Tuning a helical minibinder against a SiaC family protein

The starting design is a 67-residue helical minibinder that lays its second and third helices against a SiaC family regulatory phosphoprotein domain-containing protein from unclassified Bacteroidota. All structures and binding outcomes described here are computed predictions, and none has been measured.

Target sequence, possibly one domain of the protein: MENLIYKSTKSTPDINLDATNNLIEISGQSYPEDSTTFYQPVFSWIKEYLTQATSKVNVKFKLVYLNTSSSKCVMTILDMLEDAHAEGKEIVVNWHYDSENDAALESGEDFREDLDLNFNLVED

Starting design: QSEEERLEKAVEMVLEIYRENEEKFAGASRKERRREMQMVKDDGVRRLAKEYGVSYEDALAIVIRRV

Predicted complex (target, then binder):
Amino acid sequence: MENLIYKSTKSTPDINLDATNNLIEISGQSYPEDSTTFYQPVFSWIKEYLTQATSKVNVKFKLVYLNTSSSKCVMTILDMLEDAHAEGKEIVVNWHYDSENDAALESGEDFREDLDLNFNLVED
Amino acid sequence: QSEEERLEKAVEMVLEIYRENEEKFAGASRKERRREMQMVKDDGVRRLAKEYGVSYEDALAIVIRRV
């Protein structure tokens, strides 16, 4: 399957979805007015990728800011990963945050609390 | 009063509303409180964007700079 790569904008993150290297990377900030429309291709790619994935899936988030609707989209992604993990797939999530960004750390802690995943908080 | 100055004052008003609403959730868990307060902030920014005729994303960028 082809990679999905979006370059960041003022209000949307960098997206790097690479099936060959088993990478799901989302970084930057996210506050598009219509988060569902922005993330729909990301959801579709991840859903298809997870049906085929046989190697360890490496997931990286480094999200400086999320509006409410983007946070819901990130939770949707994490729920897909949790479902795949429950089916036996090996998944590692690394949530990166800068030491001065308390809000990003707190968001990562909140997401981790709701999930049964290998979910690491990584200070940069 | 310039348009920029009006917008900045309105952002301060949204942040004040955010603080006032924080007390409503004093008995809730830290996670639930953060989630509810984020929804209050987003709603305030949407109203602000409509009032001043700017995009939601431009209005929220001003709030982001203050955090």

On the binder's helix 2, Arg30, Lys31 and Arg34 face an acidic target helix bearing Glu106, Glu109, Asp110 and Asp114. Further along, binder Gln38 and Asp42 hydrogen bond to the target around Leu66 and Thr68. Helix 3 covers the target's loops: binder Tyr56 reaches Glu33 and Asn67, Glu57 sits against Ser11 and Tyr31 to Glu33, and Leu60 and Ile64 rest on Tyr31 and Tyr65. Each trial makes replacements in the baseline, the best design up to that point, and is compared with it.

Trial 1 combines K31Y, R46F and E57K, and predicted affinity is lower. The variant has no reliable placement on the target. Lys31 had paired with target Asp114, Glu57 had hydrogen bonded to target Ser11 and the Glu33 backbone, and Arg46 had only grazed that glutamate. Removing or reversing these charges could be costly, but their effects cannot be separated.

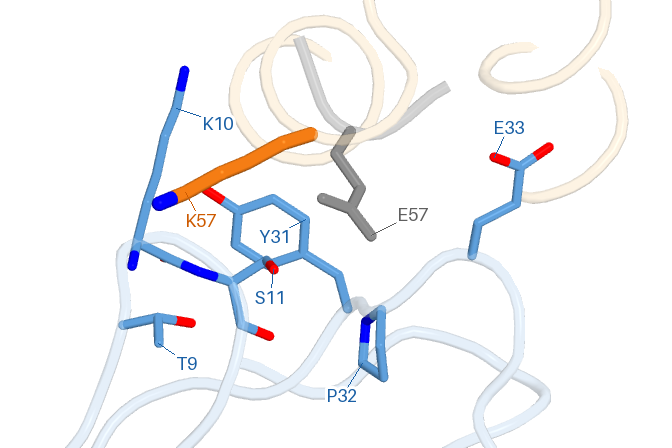
E57K overlaid on the baseline pose near target Lys10, Ser11, Tyr31 and Glu33, with the old side chain gray, the new one orange and target residues blue. Dashes in these pictures mark polar contacts in a single prediction; the text follows the consensus of the predictions, so the two can differ.

Trial 2, R30E, leaves predicted affinity about the same. The salt bridge to target Glu109 goes, as do Asp42's bonds to target Thr68, while Lys31 picks up target Glu113. Tolerating a charge reversal suggests that position 30 is peripheral. The baseline stays.

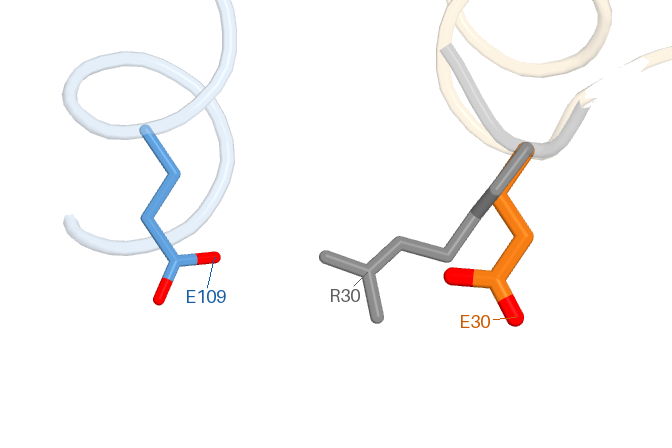
R30E beside target Glu109.

With R34K, Y56F and I64V, trial 3 is predicted to bind more weakly. The replacements look conservative, yet no dependable pose emerges. Lysine lacks the broad guanidinium that bridged target Glu106 and Asp110, phenylalanine lacks the hydroxyl available to target Asn67, and valine has less reach toward the target's tyrosines. Any of these might contribute.

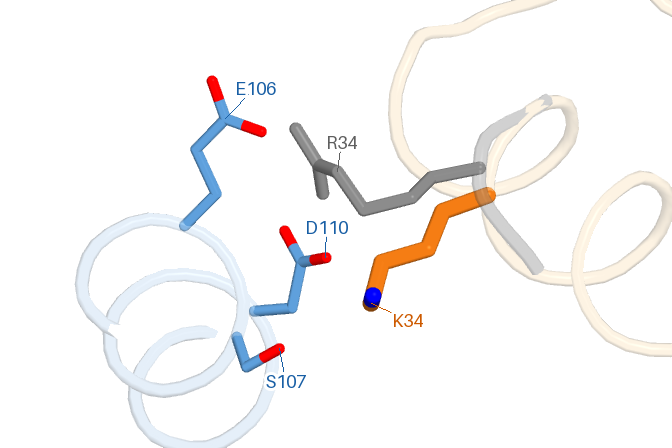
R34K overlaid on the baseline pose, with target Glu106, Ser107 and Asp110.

Trial 4 brings Q38G, R46K and D58E and comes out behind in the prediction. Its docking is uncertain. Glycine removes the side chain that bonded to the target's Leu66 backbone and tends to loosen a helix. The other replacements keep their charges near target Glu33 and Lys10 but alter their geometry, so glycine is only a suspect.

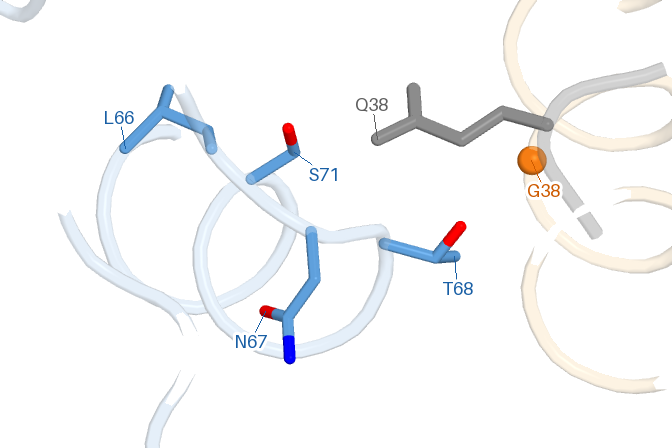
Q38G with target Leu66, Asn67, Thr68 and Ser71.

In trial 5, L60F raises predicted affinity. Leucine lay against target Tyr31 and Tyr65, whereas phenylalanine lies against Tyr31 and Asn67. A flat ring plausibly suits this surface of aromatic and amide groups. Helix 2 also adjusts, with Gln38 gaining a bond to target Ser71 and Lys31 losing one to the target's Asp110 backbone. This becomes the baseline.

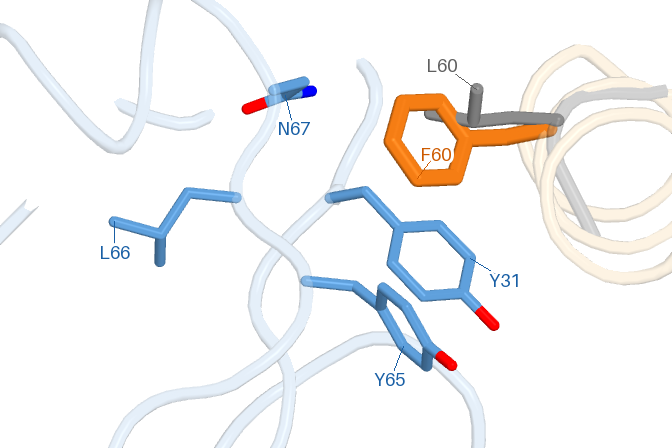
L60F among target Tyr31, Tyr65, Leu66 and Asn67.

Trial 6 tries F60M and finishes level in the prediction. Methionine keeps target Tyr31 but gives up Asn67, and the neighboring binder Ala61 settles onto Tyr31. A long, flexible hydrophobic side chain can apparently serve as well as a ring. Phe60 is retained.

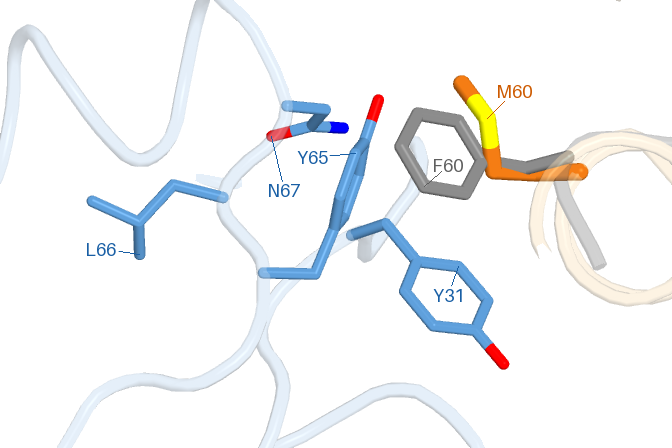
F60M with target Tyr31, Tyr65, Leu66 and Asn67.

R30Y, F60Y and A61Q together make trial 7, where predicted affinity is far lower. Arg30 had been pairing with target Glu109 and Asp110. The added hydroxyl at 60 and the larger side chain at 61 may crowd target Tyr31, but without a trustworthy pose that remains conjecture.

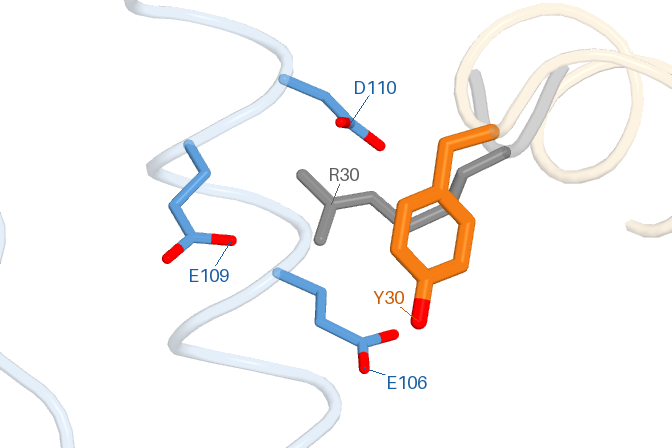
R30Y overlaid on the baseline pose, with target Glu106, Glu109 and Asp110.

Trial 8 makes the single replacement D42S and is predicted to bind far more weakly. No convincing pose survives. Asp42 had hydrogen bonded to both backbone and side chain of target Thr68, at the start of a helix, where a carboxylate is a natural partner for exposed amide groups. Serine is probably too short and lacks the helpful charge. Those bonds lapsed harmlessly in trial 2, however, so they may not be the whole explanation.

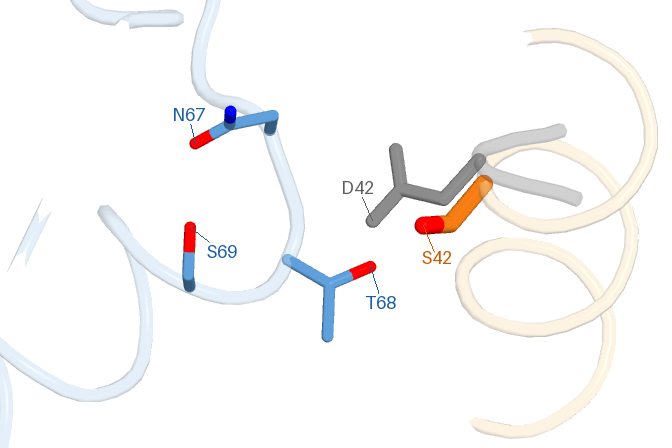
D42S next to target Asn67, Thr68 and Ser69.

Trial 9, with R34H, M39N and F60I, falls far behind in the prediction. Arg34 had paired with target Asp110, Met39 had brushed target Thr68, and Phe60 had covered target Tyr31 and Asn67. Asparagine and the branched isoleucine are both less comfortable in helices than the residues they replace, but the unresolved pose cannot show which change matters.

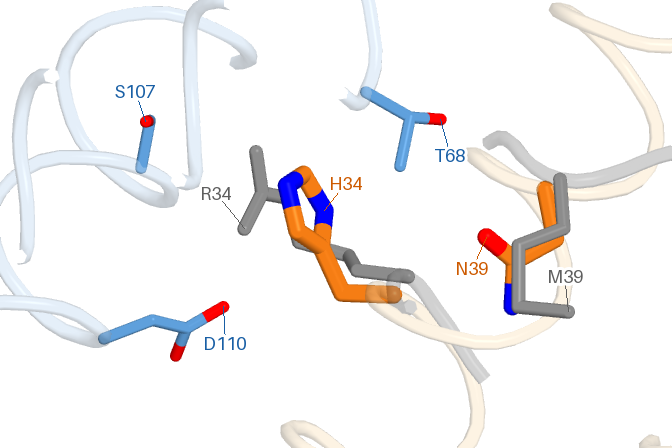
R34H and M39N overlaid on the baseline pose, with target Thr68, Ser107 and Asp110.

For D42G, R46T and E57Q in trial 10, predicted affinity drops steeply. Again the binder finds no clear seat. Glycine removes the carboxylate at target Thr68, echoing trial 8. Threonine also forfeits the salt bridge Arg46 now makes with target Glu33, and any relief from neutralizing Glu57 beside that same acid is not enough to compensate.

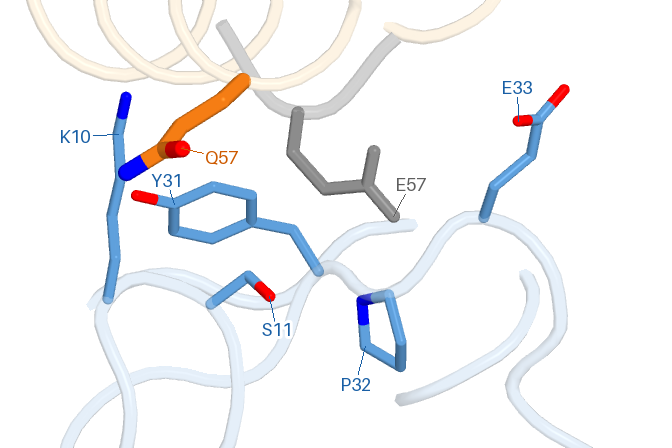
E57Q overlaid on the baseline pose, with target Lys10, Ser11, Tyr31, Pro32 and Glu33.

Trial 11 introduces A59L and is predicted to bind far more tightly. Neither alanine nor leucine makes lasting contact with the target. Elsewhere, Gln38 and Lys41 gain hydrogen bonds to target Tyr65, and Arg30 shifts its salt bridging to target Glu106. Leucine may improve the binder's own packing and steady helix 3, though the contacts do not establish this. Leu59 joins the baseline.

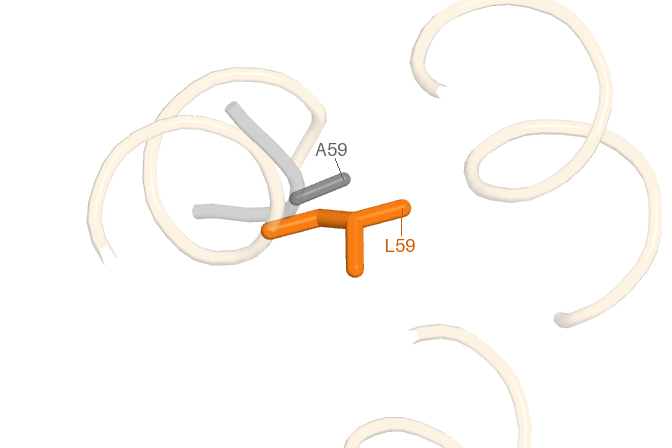
A59L, with no target residue close enough to be drawn.

Trial 12 applies K31Y, R34Q and Q38E, and the variant is predicted to bind more weakly. Tyr31 of the binder still leans on target Asp110 but cannot keep lysine's salt bridge to Glu113. Gln34 scarcely reaches target Glu106, while Glu38 preserves the bond to target Tyr65. Asp42 also loses hold of target Asn67 and Thr68. The combination makes helix 2 considerably more negative, which plausibly sits badly with an acidic partner.

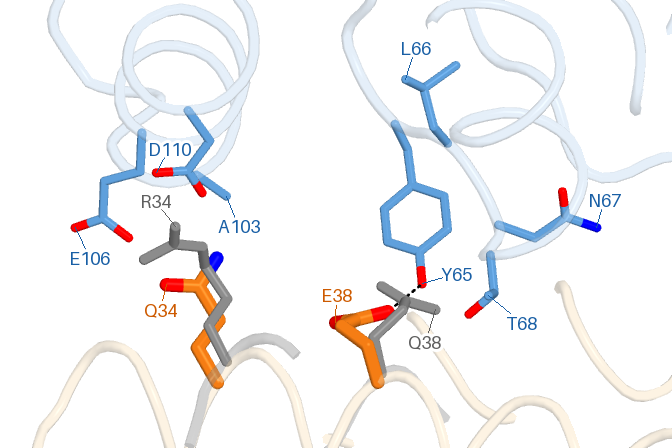
Q38E and R34Q with target Tyr65, Thr68, Glu106 and Asp110.

In trial 13, Q38I alone lowers predicted affinity. Isoleucine cannot make glutamine's hydrogen bond to target Tyr65 and only skims Thr68. Lys41 loses that tyrosine too, and new bonds from Arg46 to target Ser69 and Arg65 to target Gln29 do not make up the difference. A branched, nonpolar side chain seems a poor match for this polar stretch.

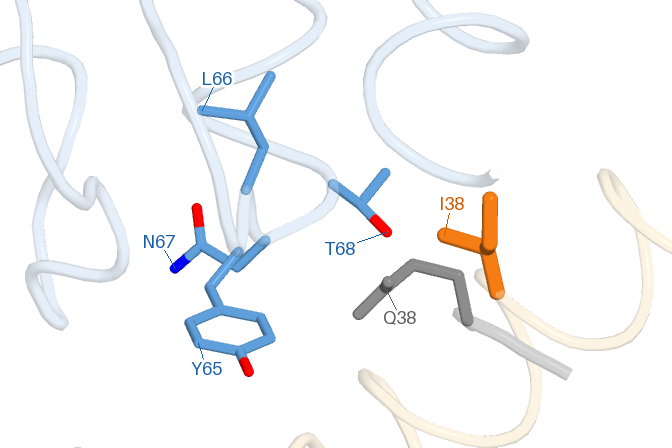
Q38I facing target Tyr65, Leu66, Asn67 and Thr68.

Trial 14 tests R34H by itself and comes out behind in the prediction. Arginine packed against target Glu106 and formed salt bridges with it and Asp110. The shorter, largely neutral histidine hardly meets either, and nothing replaces the lost contacts.

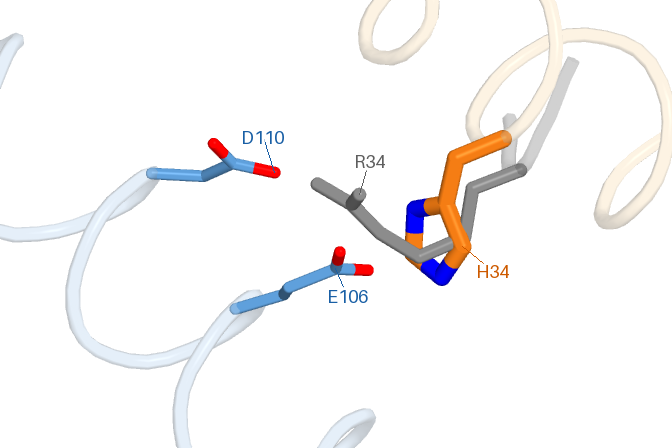
R34H opposite target Glu106 and Asp110.

Q1M, K41R and K50R in trial 15 come out ahead in the prediction. Positions 1 and 50 stay clear of the target. Where Lys41 bonded to target Tyr65, Arg41 bonds to the backbone of Leu66, a good use of its longer reach. Meanwhile Gln38 and Phe60 release target Tyr65, and Ile64 releases target Tyr31. Arg41 is the visible candidate for the gain, but it is not tested alone. All three replacements are carried forward.

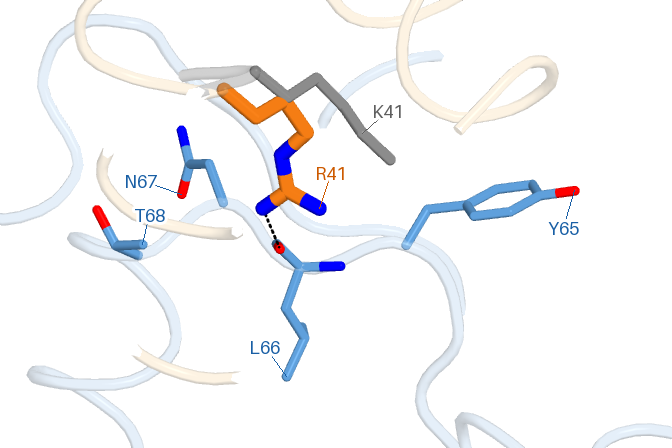
K41R with target Tyr65, Leu66, Asn67 and Thr68.

Trial 16, R34Q, leaves predicted affinity essentially unchanged. Glutamine gives up the salt bridges to target Glu106 and Asp110, but Arg30 takes over Asp110, which may compensate. Since the baseline has changed since trial 14, this is not a direct comparison with histidine. Arg34 stays.

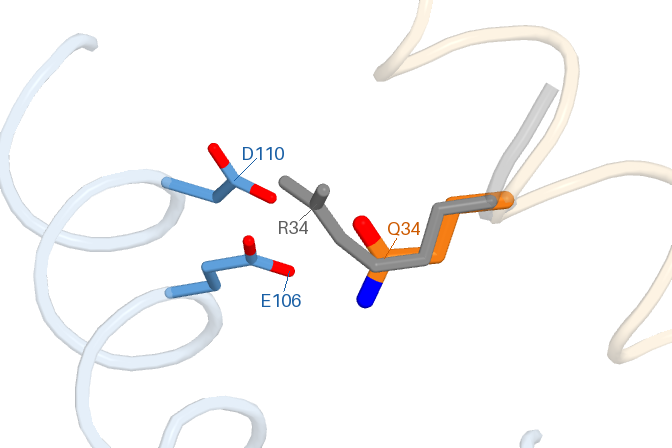
R34Q opposite target Glu106 and Asp110.

With R34F, trial 17 is also on a par with the baseline in the prediction. The ring trades arginine's salt bridges for packing on target Ala103 and Glu106, and Arg30 moves against Glu106 as well. In this background, nonpolar contact appears able to stand in for charge. The baseline is kept.

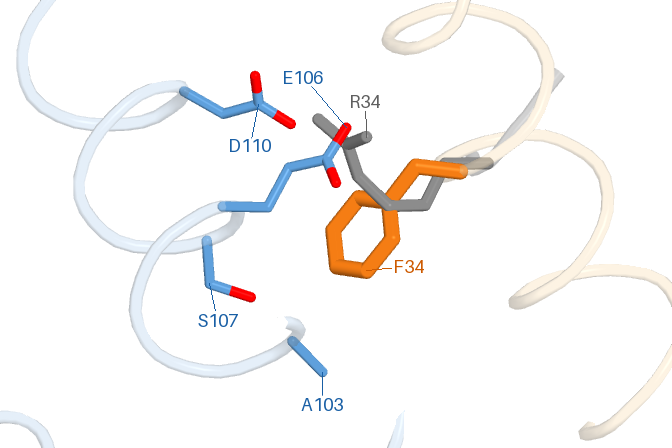
R34F with target Ala103, Glu106, Ser107 and Asp110.

The best design is therefore that of trial 15, carrying Q1M, K41R, K50R, A59L and L60F. It is predicted to bind far more tightly than the start, with a confidently modelled interface.

Final design: MSEEERLEKAVEMVLEIYRENEEKFAGASRKERRREMQMVRDDGVRRLAREYGVSYEDLFAIVIRRV

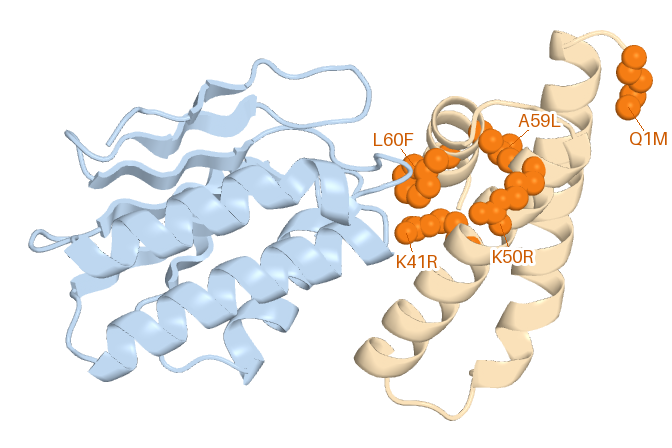
The final complex, with the target pale blue, the binder pale orange and the side chains that differ from the start as orange spheres.

The predictions favor a binder with aspartate at 42 facing target Thr68, and phenylalanine or methionine at 60 over target Tyr31, backed by leucine at the noncontacting position 59. They favor keeping glutamine at 38, and arginine at 41 fits well against the target's Leu66 backbone. Binder Arg46, Tyr56, Glu57 and Ile64 complete the hold on the target's loops, although none is varied alone. Toward the acidic target helix, basic residues at 30, 31 and 34 are suitable, but 30 tolerates glutamate in the starting design, and 34 accepts glutamine or phenylalanine in the final one. The choices to avoid, on these predictions, are a shortened side chain at 42, isoleucine at 38, histidine at 34, and stripping several positive charges from helix 2 at once.